Side-chain changes in a minibinder against a phage gp6-like head-tail connector protein

This site on the phage gp6-like head-tail connector protein from Alphaproteobacteria asks a binder to match several kinds of chemistry at once. Its helices present a nonpolar patch of alanine, leucine and proline, alongside acidic side chains, a histidine and several arginines. A binder has to cover the nonpolar surface while leaving the charged groups either a partner or access to water.

The target sequence is: MVDLVTVEEANDHLRLDLEGNDDEFDDERLPDLELKIAQASDIVVGYLKKPDNTWTAQSVPPAIKAATLLVLSALWEDREGTGDGDFLRPDGAVARLLVRHRDPAIA

The starting binder, a helical design of 90 residues, is: RSRLERLIDRRRLTLSYAVAAAIDDVAEGSPYAYEEAIETLSNWLREEGDDEILEAAAEEKGLEITSDPSENFYRLAEFIYEYMRDPVLQ

In silico complex, binder last:
Amino acid sequence: MVDLVTVEEANDHLRLDLEGNDDEFDDERLPDLELKIAQASDIVVGYLKKPDNTWTAQSVPPAIKAATLLVLSALWEDREGTGDGDFLRPDGAVARLLVRHRDPAIA
Amino acid sequence: RSRLERLIDRRRLTLSYAVAAAIDDVAEGSPYAYEEAIETLSNWLREEGDDEILEAAAEEKGLEITSDPSENFYRLAEFIYEYMRDPVLQ
């Protein structure tokens, strides 16, 4: 499974400052972030039912990347107990961003 | 650069994807394409939940903060959309 979001994009989105005071990506949170990126990417791909996509973090459509970032944010905040657990709700921002990419035959 | 502009620039990478997503989300040829893009961007900004940019916009650009979060983020989305698309500011 290819990650739809890079560590740099996740760092920017979540404002983690992973480079810290030593200007290296050696923050102890990096392994968990990489796991959450993979999880968010898998969730979005599964929601769209496109396991055979050819996307990369560089080729993914903007709406799908934006939705993946929101899912990532929700997963990251869940580890702190503040996340929105219903981030795939039909009236939410994620569902709106993904509507034109989803197979309409699925109810 | 103002505090608002620095906050936007610090998140420029992900905000640029959100703006691009908003533009792509509108129906081609819709007479409401602008409003649809702004609504999409505002929903993304609201779901993100980081109020720091909203507070800076209220302080520096006079955006009115109301009791309706949807209206607040709609106005913020209008500002970010125009800021990110202005080639002079790029």

All structures and outcomes here are computed rather than measured, with each shift in binding reflecting how a structure predictor rates that variant's interface. Each mutant is made from, and compared with, the best design so far, called the current lead. Changes are always in the binder, and target residues are marked as such.

V26Q/T40D scores below the starting design. T40, on the second helix, hydrogen-bonds to target R96, while V26 on the first only grazes target R100. The mutant cannot be placed reliably on the target, so its contacts are unknown and neither change can be singled out. The starting design remains the current lead.

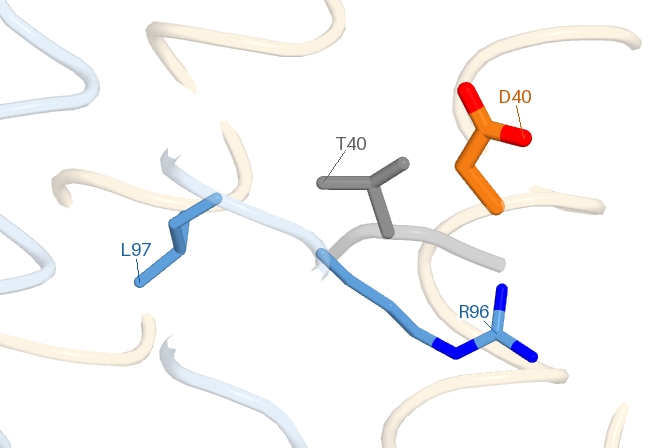
T40D beside target R96 and L97, with the old side chain in gray, the new one in orange and target residues in blue. Here and below, any dashes link polar atoms that lie close in one sampled model; a bond that most other predictions lack is treated as absent in the text.

With Y17Q/D24Y, the modelled interaction gets weaker. On the first helix, Y17 hydrogen-bonds to target E9 and lies against target E9 and K65, whereas D24 hardly reaches target P62. The model finds no dependable arrangement for the mutant. Glutamine may be a poor substitute for the ring's broad surface, but the added bulk at position 24 could also be responsible.

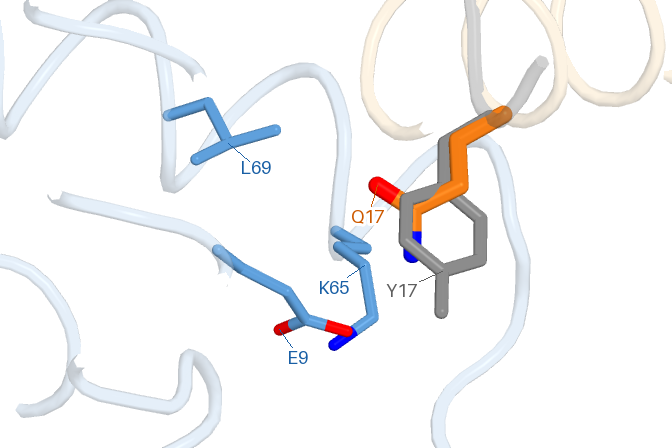
Y17Q near target E9, K65 and L69, with the mutant overlaid on the earlier design's pose.

W44F outperforms the current lead in silico. The tryptophan, on the second helix, rests against target H13 and L70 and donates a hydrogen bond to the backbone of target A66. Phenylalanine gives up that bond and sits on target A66 and L70. A few contacts elsewhere lapse, but binder D25, T40 and N43 gain packing against target R100, R96 and A93, respectively. The smaller ring probably fits this nonpolar patch better and lets its neighbours settle in. W44F is carried forward.

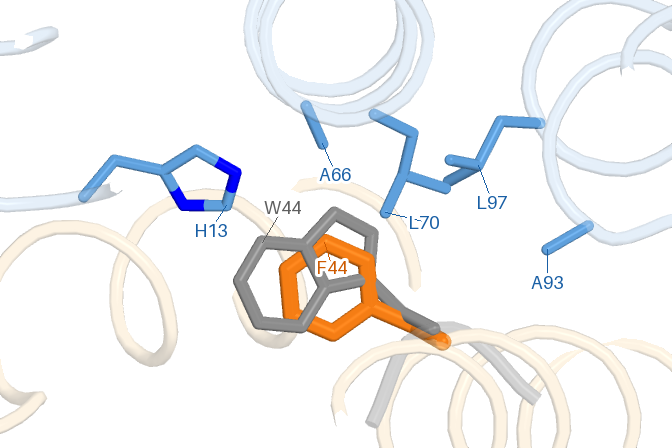
W44F among target H13, A66, L70, A93 and L97.

Computed binding goes down sharply with A21Y/E36Q. A21 puts its methyl group from the first helix against target P62 and A63, and E36 on the second only brushes target R96 and R100. No trustworthy complex emerges for the mutant. A tyrosine may be too large for the alanine's place, though the lost charge at position 36 is not tested separately.

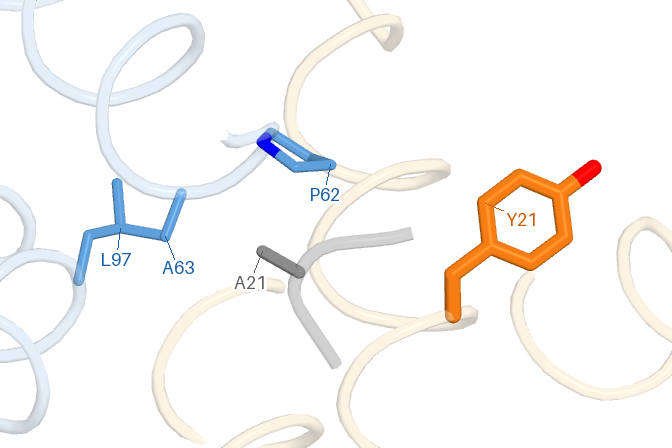
A21Y near target P62, A63 and L97, with the mutant superimposed on the earlier design's pose.

E28K/E47D scores far below the current lead. Both glutamates form salt bridges, E28 from the first helix to target R100 and E47 from the second to target R89. The mutant's placement is uncertain, but either change could plausibly hurt: lysine would bring a positive charge toward an arginine, and aspartate keeps the negative charge while shortening its reach.

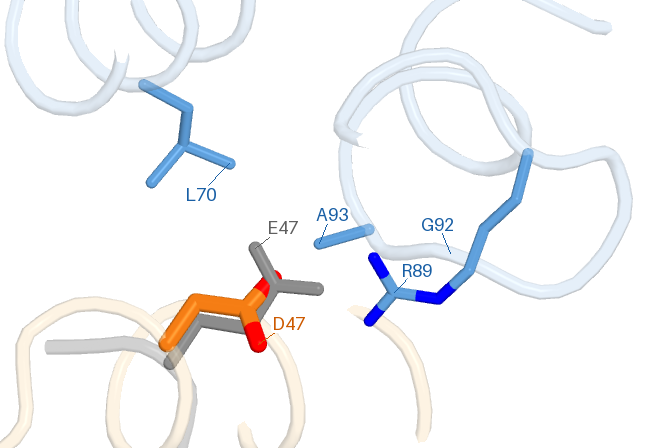
E47D with target L70, R89, G92 and A93.

D25I/E52D is predicted to boost binding greatly. In the current lead, D25 on the first helix both lies against target R100 and forms a salt bridge with it. Isoleucine keeps the packing without the charge. It may suit the hydrocarbon stretch of the arginine and cost less to remove from water, especially with binder E28 available as a charge partner. Position 52, on the third helix, has no lasting target contact before or after. That points to D25I without isolating it, and both changes are kept.

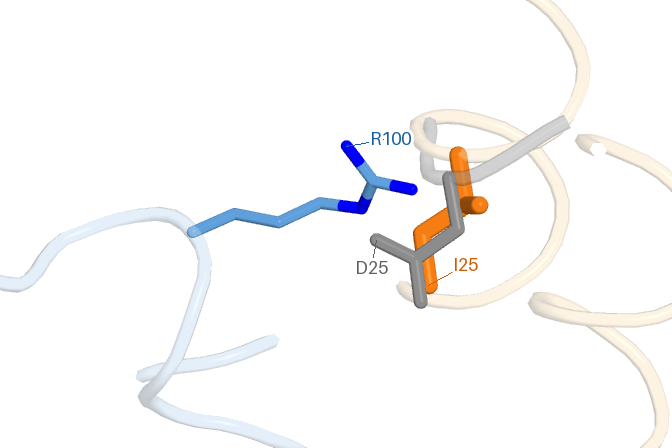
D25I next to target R100.

D24V underperforms by a wide margin in silico. The aspartate makes only glancing contact with target P62, yet the mutant docks differently, with the valine against target Y47 and L48. A nonpolar group here may encourage a competing orientation, so even a residue with little contact can influence how the binder sits.

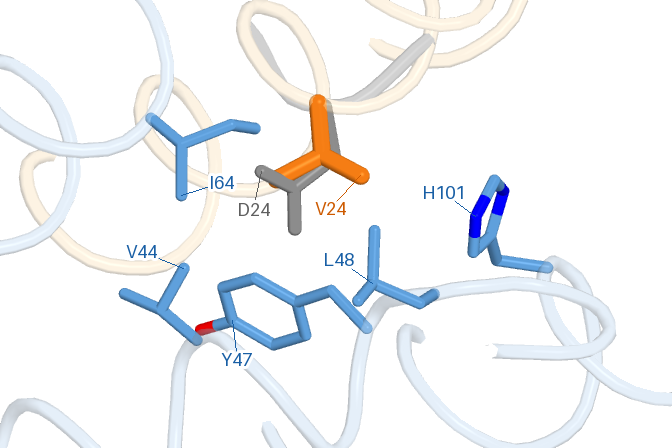
D24V with target V44, Y47, L48, I64 and H101, the old binder overlaid on the new pose.

T40L makes the modelled interaction much weaker. Threonine now lies against both target R96 and L97, whereas leucine retains only the contact with target L97. The likely problem is shape, as the longer side chain branches farther from the backbone and may not fit where threonine does.

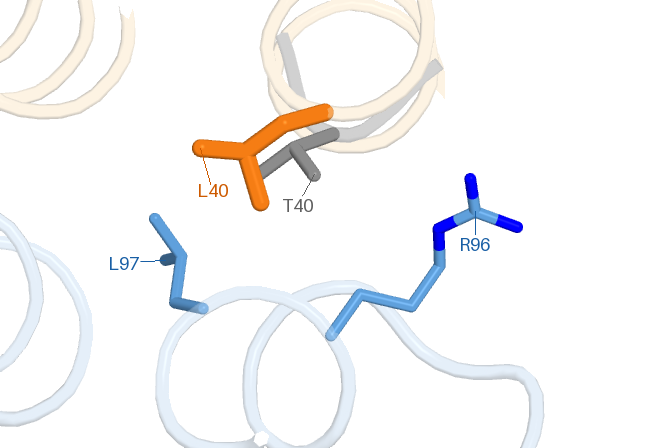
T40L beside target R96 and L97.

T14S/T40V leaves computed binding about where it was. On the first helix, serine preserves T14's hydrogen bond and packing with target H13 and adds hydrogen bonds to target D12. Valine at position 40 touches target L97 but not target R96, just as leucine does. Losing that arginine contact therefore seems insufficient to explain the leucine result, and a compact shape may matter more than a hydroxyl. The two changes could also offset each other. Neither is carried forward.

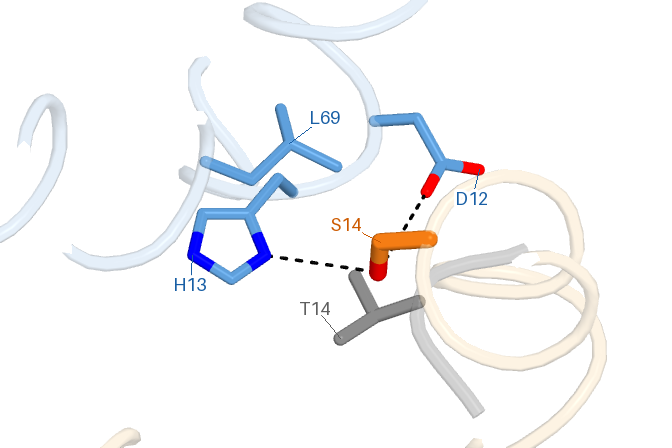
T14S near target D12, H13 and L69.

Y17E/A21V is predicted to diminish binding severely. The model cannot settle on a complex, so only the old contacts offer clues. Glutamate would replace the ring lying on target E9 and K65 with a charge that repels the former, and valine could crowd the alanine's spot against target P62 and A63.

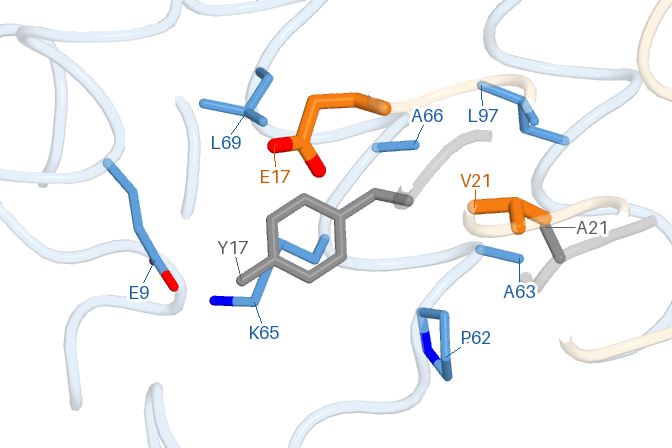
Y17E/A21V with target E9, P62, A63, K65 and nearby residues.

N43L/E48S scores far above the current lead. Both positions are on the second helix. N43 touches target A93, and leucine extends that packing to target R96. E48 lies against target L70, whereas serine only skims target H13, R15 and L70. On the first helix, R11 gains a hydrogen bond to the backbone of target H13, and L13 gains contacts with target E8 and D12. Added nonpolar packing and the removal of a charge beside a leucine could both contribute. The pair is carried forward.

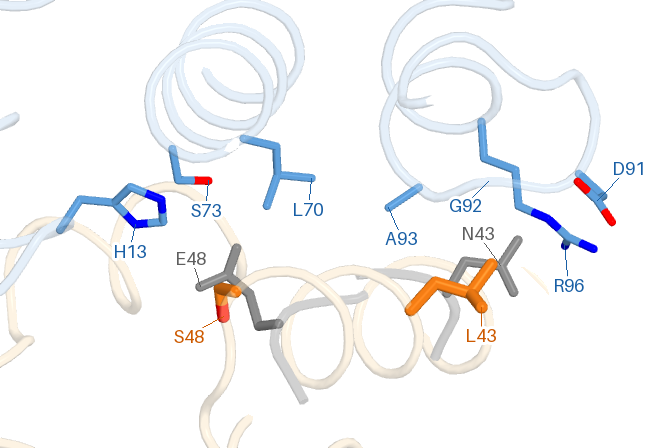
N43L/E48S with target H13, L70, A93, R96 and their neighbours.

Computed binding goes down with R11Q/E36F. R11 lies along target R15, despite their like charges, and bonds to the backbone of target H13. Glutamine scarcely reaches target D12 and R15, and binder L13 and T14 lose hydrogen bonds in the same area. At position 36, a salt bridge to target R100 is traded for packing on target R96 and V99. The new nonpolar contact apparently does not make up for the polar ones lost.

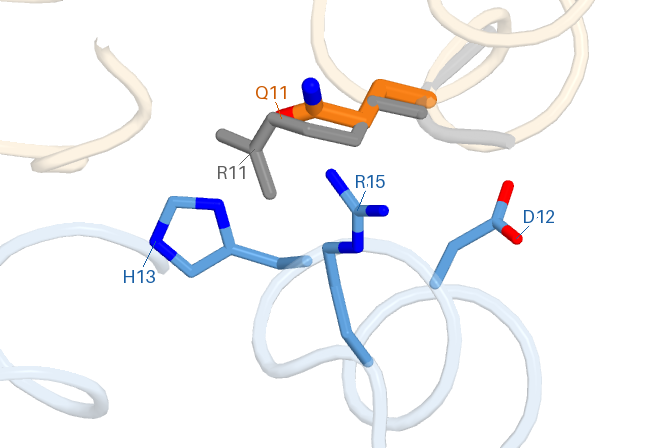
R11Q beside target D12, H13 and R15.

R11L on its own scores far below the current lead. Leucine still touches target R15 and removes the repulsion, but its side chain cannot bond to the backbone of target H13. Binder L13 and T14 also lose their backbone hydrogen bonds to target D12. This suggests that the arginine supports a polar network worth more than the cost of its charge.

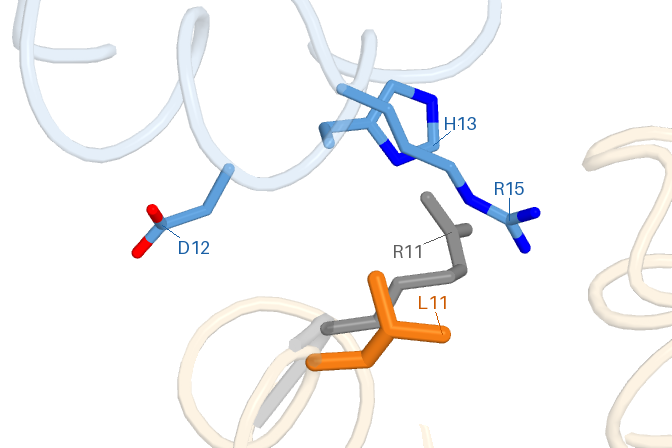
R11L beside target D12, H13 and R15.

With R10L/L43G, the modelled interaction gets much weaker. R10, on the first helix, rests against target R15 and forms a salt bridge with target D17, while leucine there merely grazes target D12. Glycine removes most of L43's contact with target A93 and R96, and it generally destabilizes helices. Hydrogen bonds from binder L13 and T14 are lost too. Either change could account for the drop.

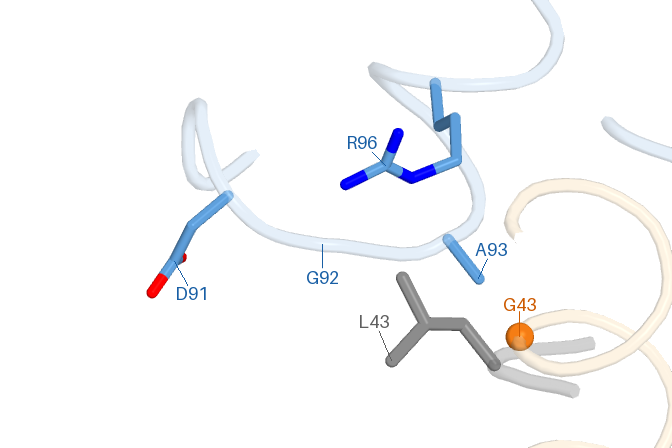
L43G near target D91, G92, A93 and R96.

A21M/D24W underperforms heavily in silico. Methionine keeps the alanine's contacts with target P62 and A63 and also reaches target L97, while tryptophan, like the aspartate, has little contact with target P62. These contacts do not explain the loss.

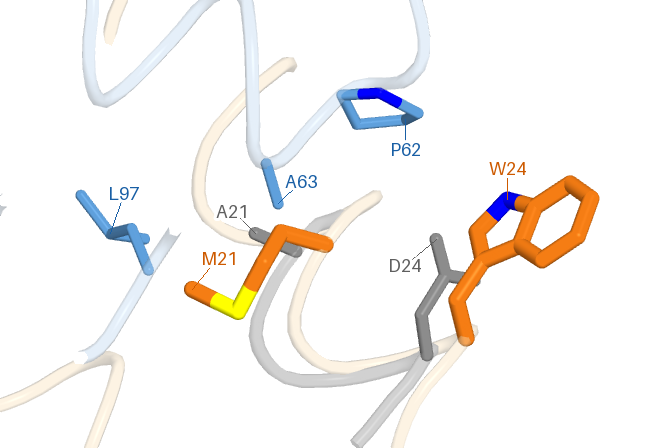
A21M/D24W with target P62, A63 and L97.

T14S/D50R sends computed binding steeply down. D50, in the loop after the second helix, forms a salt bridge with target R15, and arginine turns that into a meeting of like charges. Binder R11 also loses its contacts with target R15 and the backbone of target H13. Serine still bonds to target D12 and H13, and it appears tolerated in T14S/T40V, so the charge reversal is the likelier cause.

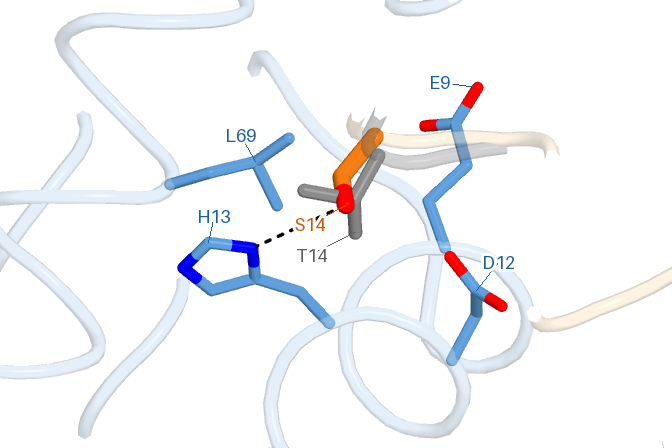
T14S with target E9, D12, H13 and L69.

The best design overall is the one produced by N43L/E48S. It differs from the start by D25I/N43L/W44F/E48S/E52D, scores far above it, and has a confidently predicted interface.

Its sequence is: RSRLERLIDRRRLTLSYAVAAAIDIVAEGSPYAYEEAIETLSLFLRESGDDDILEAAAEEKGLEITSDPSENFYRLAEFIYEYMRDPVLQ

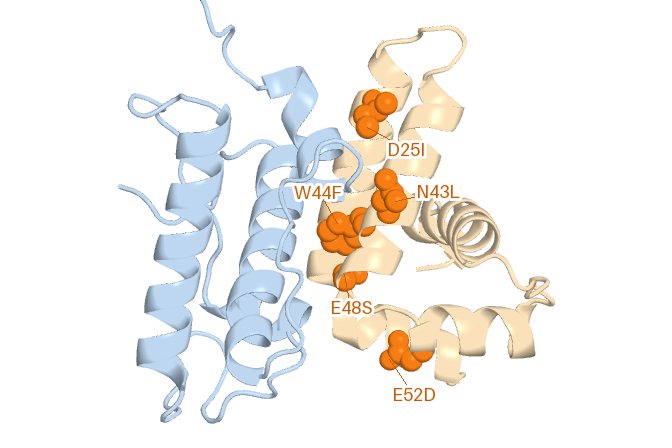
The whole final complex, with the target in pale blue, the binder in pale orange and side chains that differ from the start as orange spheres.

The predictions favor a binder that meets this target's nonpolar surface with moderately sized side chains. Phenylalanine is preferred to tryptophan at position 44, over target A66 and L70. Position 40 suits a compact threonine, or perhaps valine, beside target L97. Leucine at 43 against target A93 and R96, isoleucine at 25 against target R100, and a small neutral residue at 48 belong to the favored set, though each was introduced as part of a pair. Paired changes also support keeping tyrosine at 17, against target E9 and K65, and alanine at 21, against target P62 and A63.

Around that patch, the predictions favor keeping polar partners. Binder R11, the backbone of L13 and a small hydroxyl side chain at 14 engage target D12 and H13, and binder R10 pairs with target D17. Acidic residues meet the target's arginines, with E28 and E36 at target R100, E47 at target R89 and D50 at target R15. The clearest things to avoid are leucine at 11 or 40 and valine at 24, each of which sharply lowers computed binding by itself. With less certainty, the predictions also disfavor larger residues at 21, aromatic rings at 24, glycine at 43 and positive charges at 28 or 50.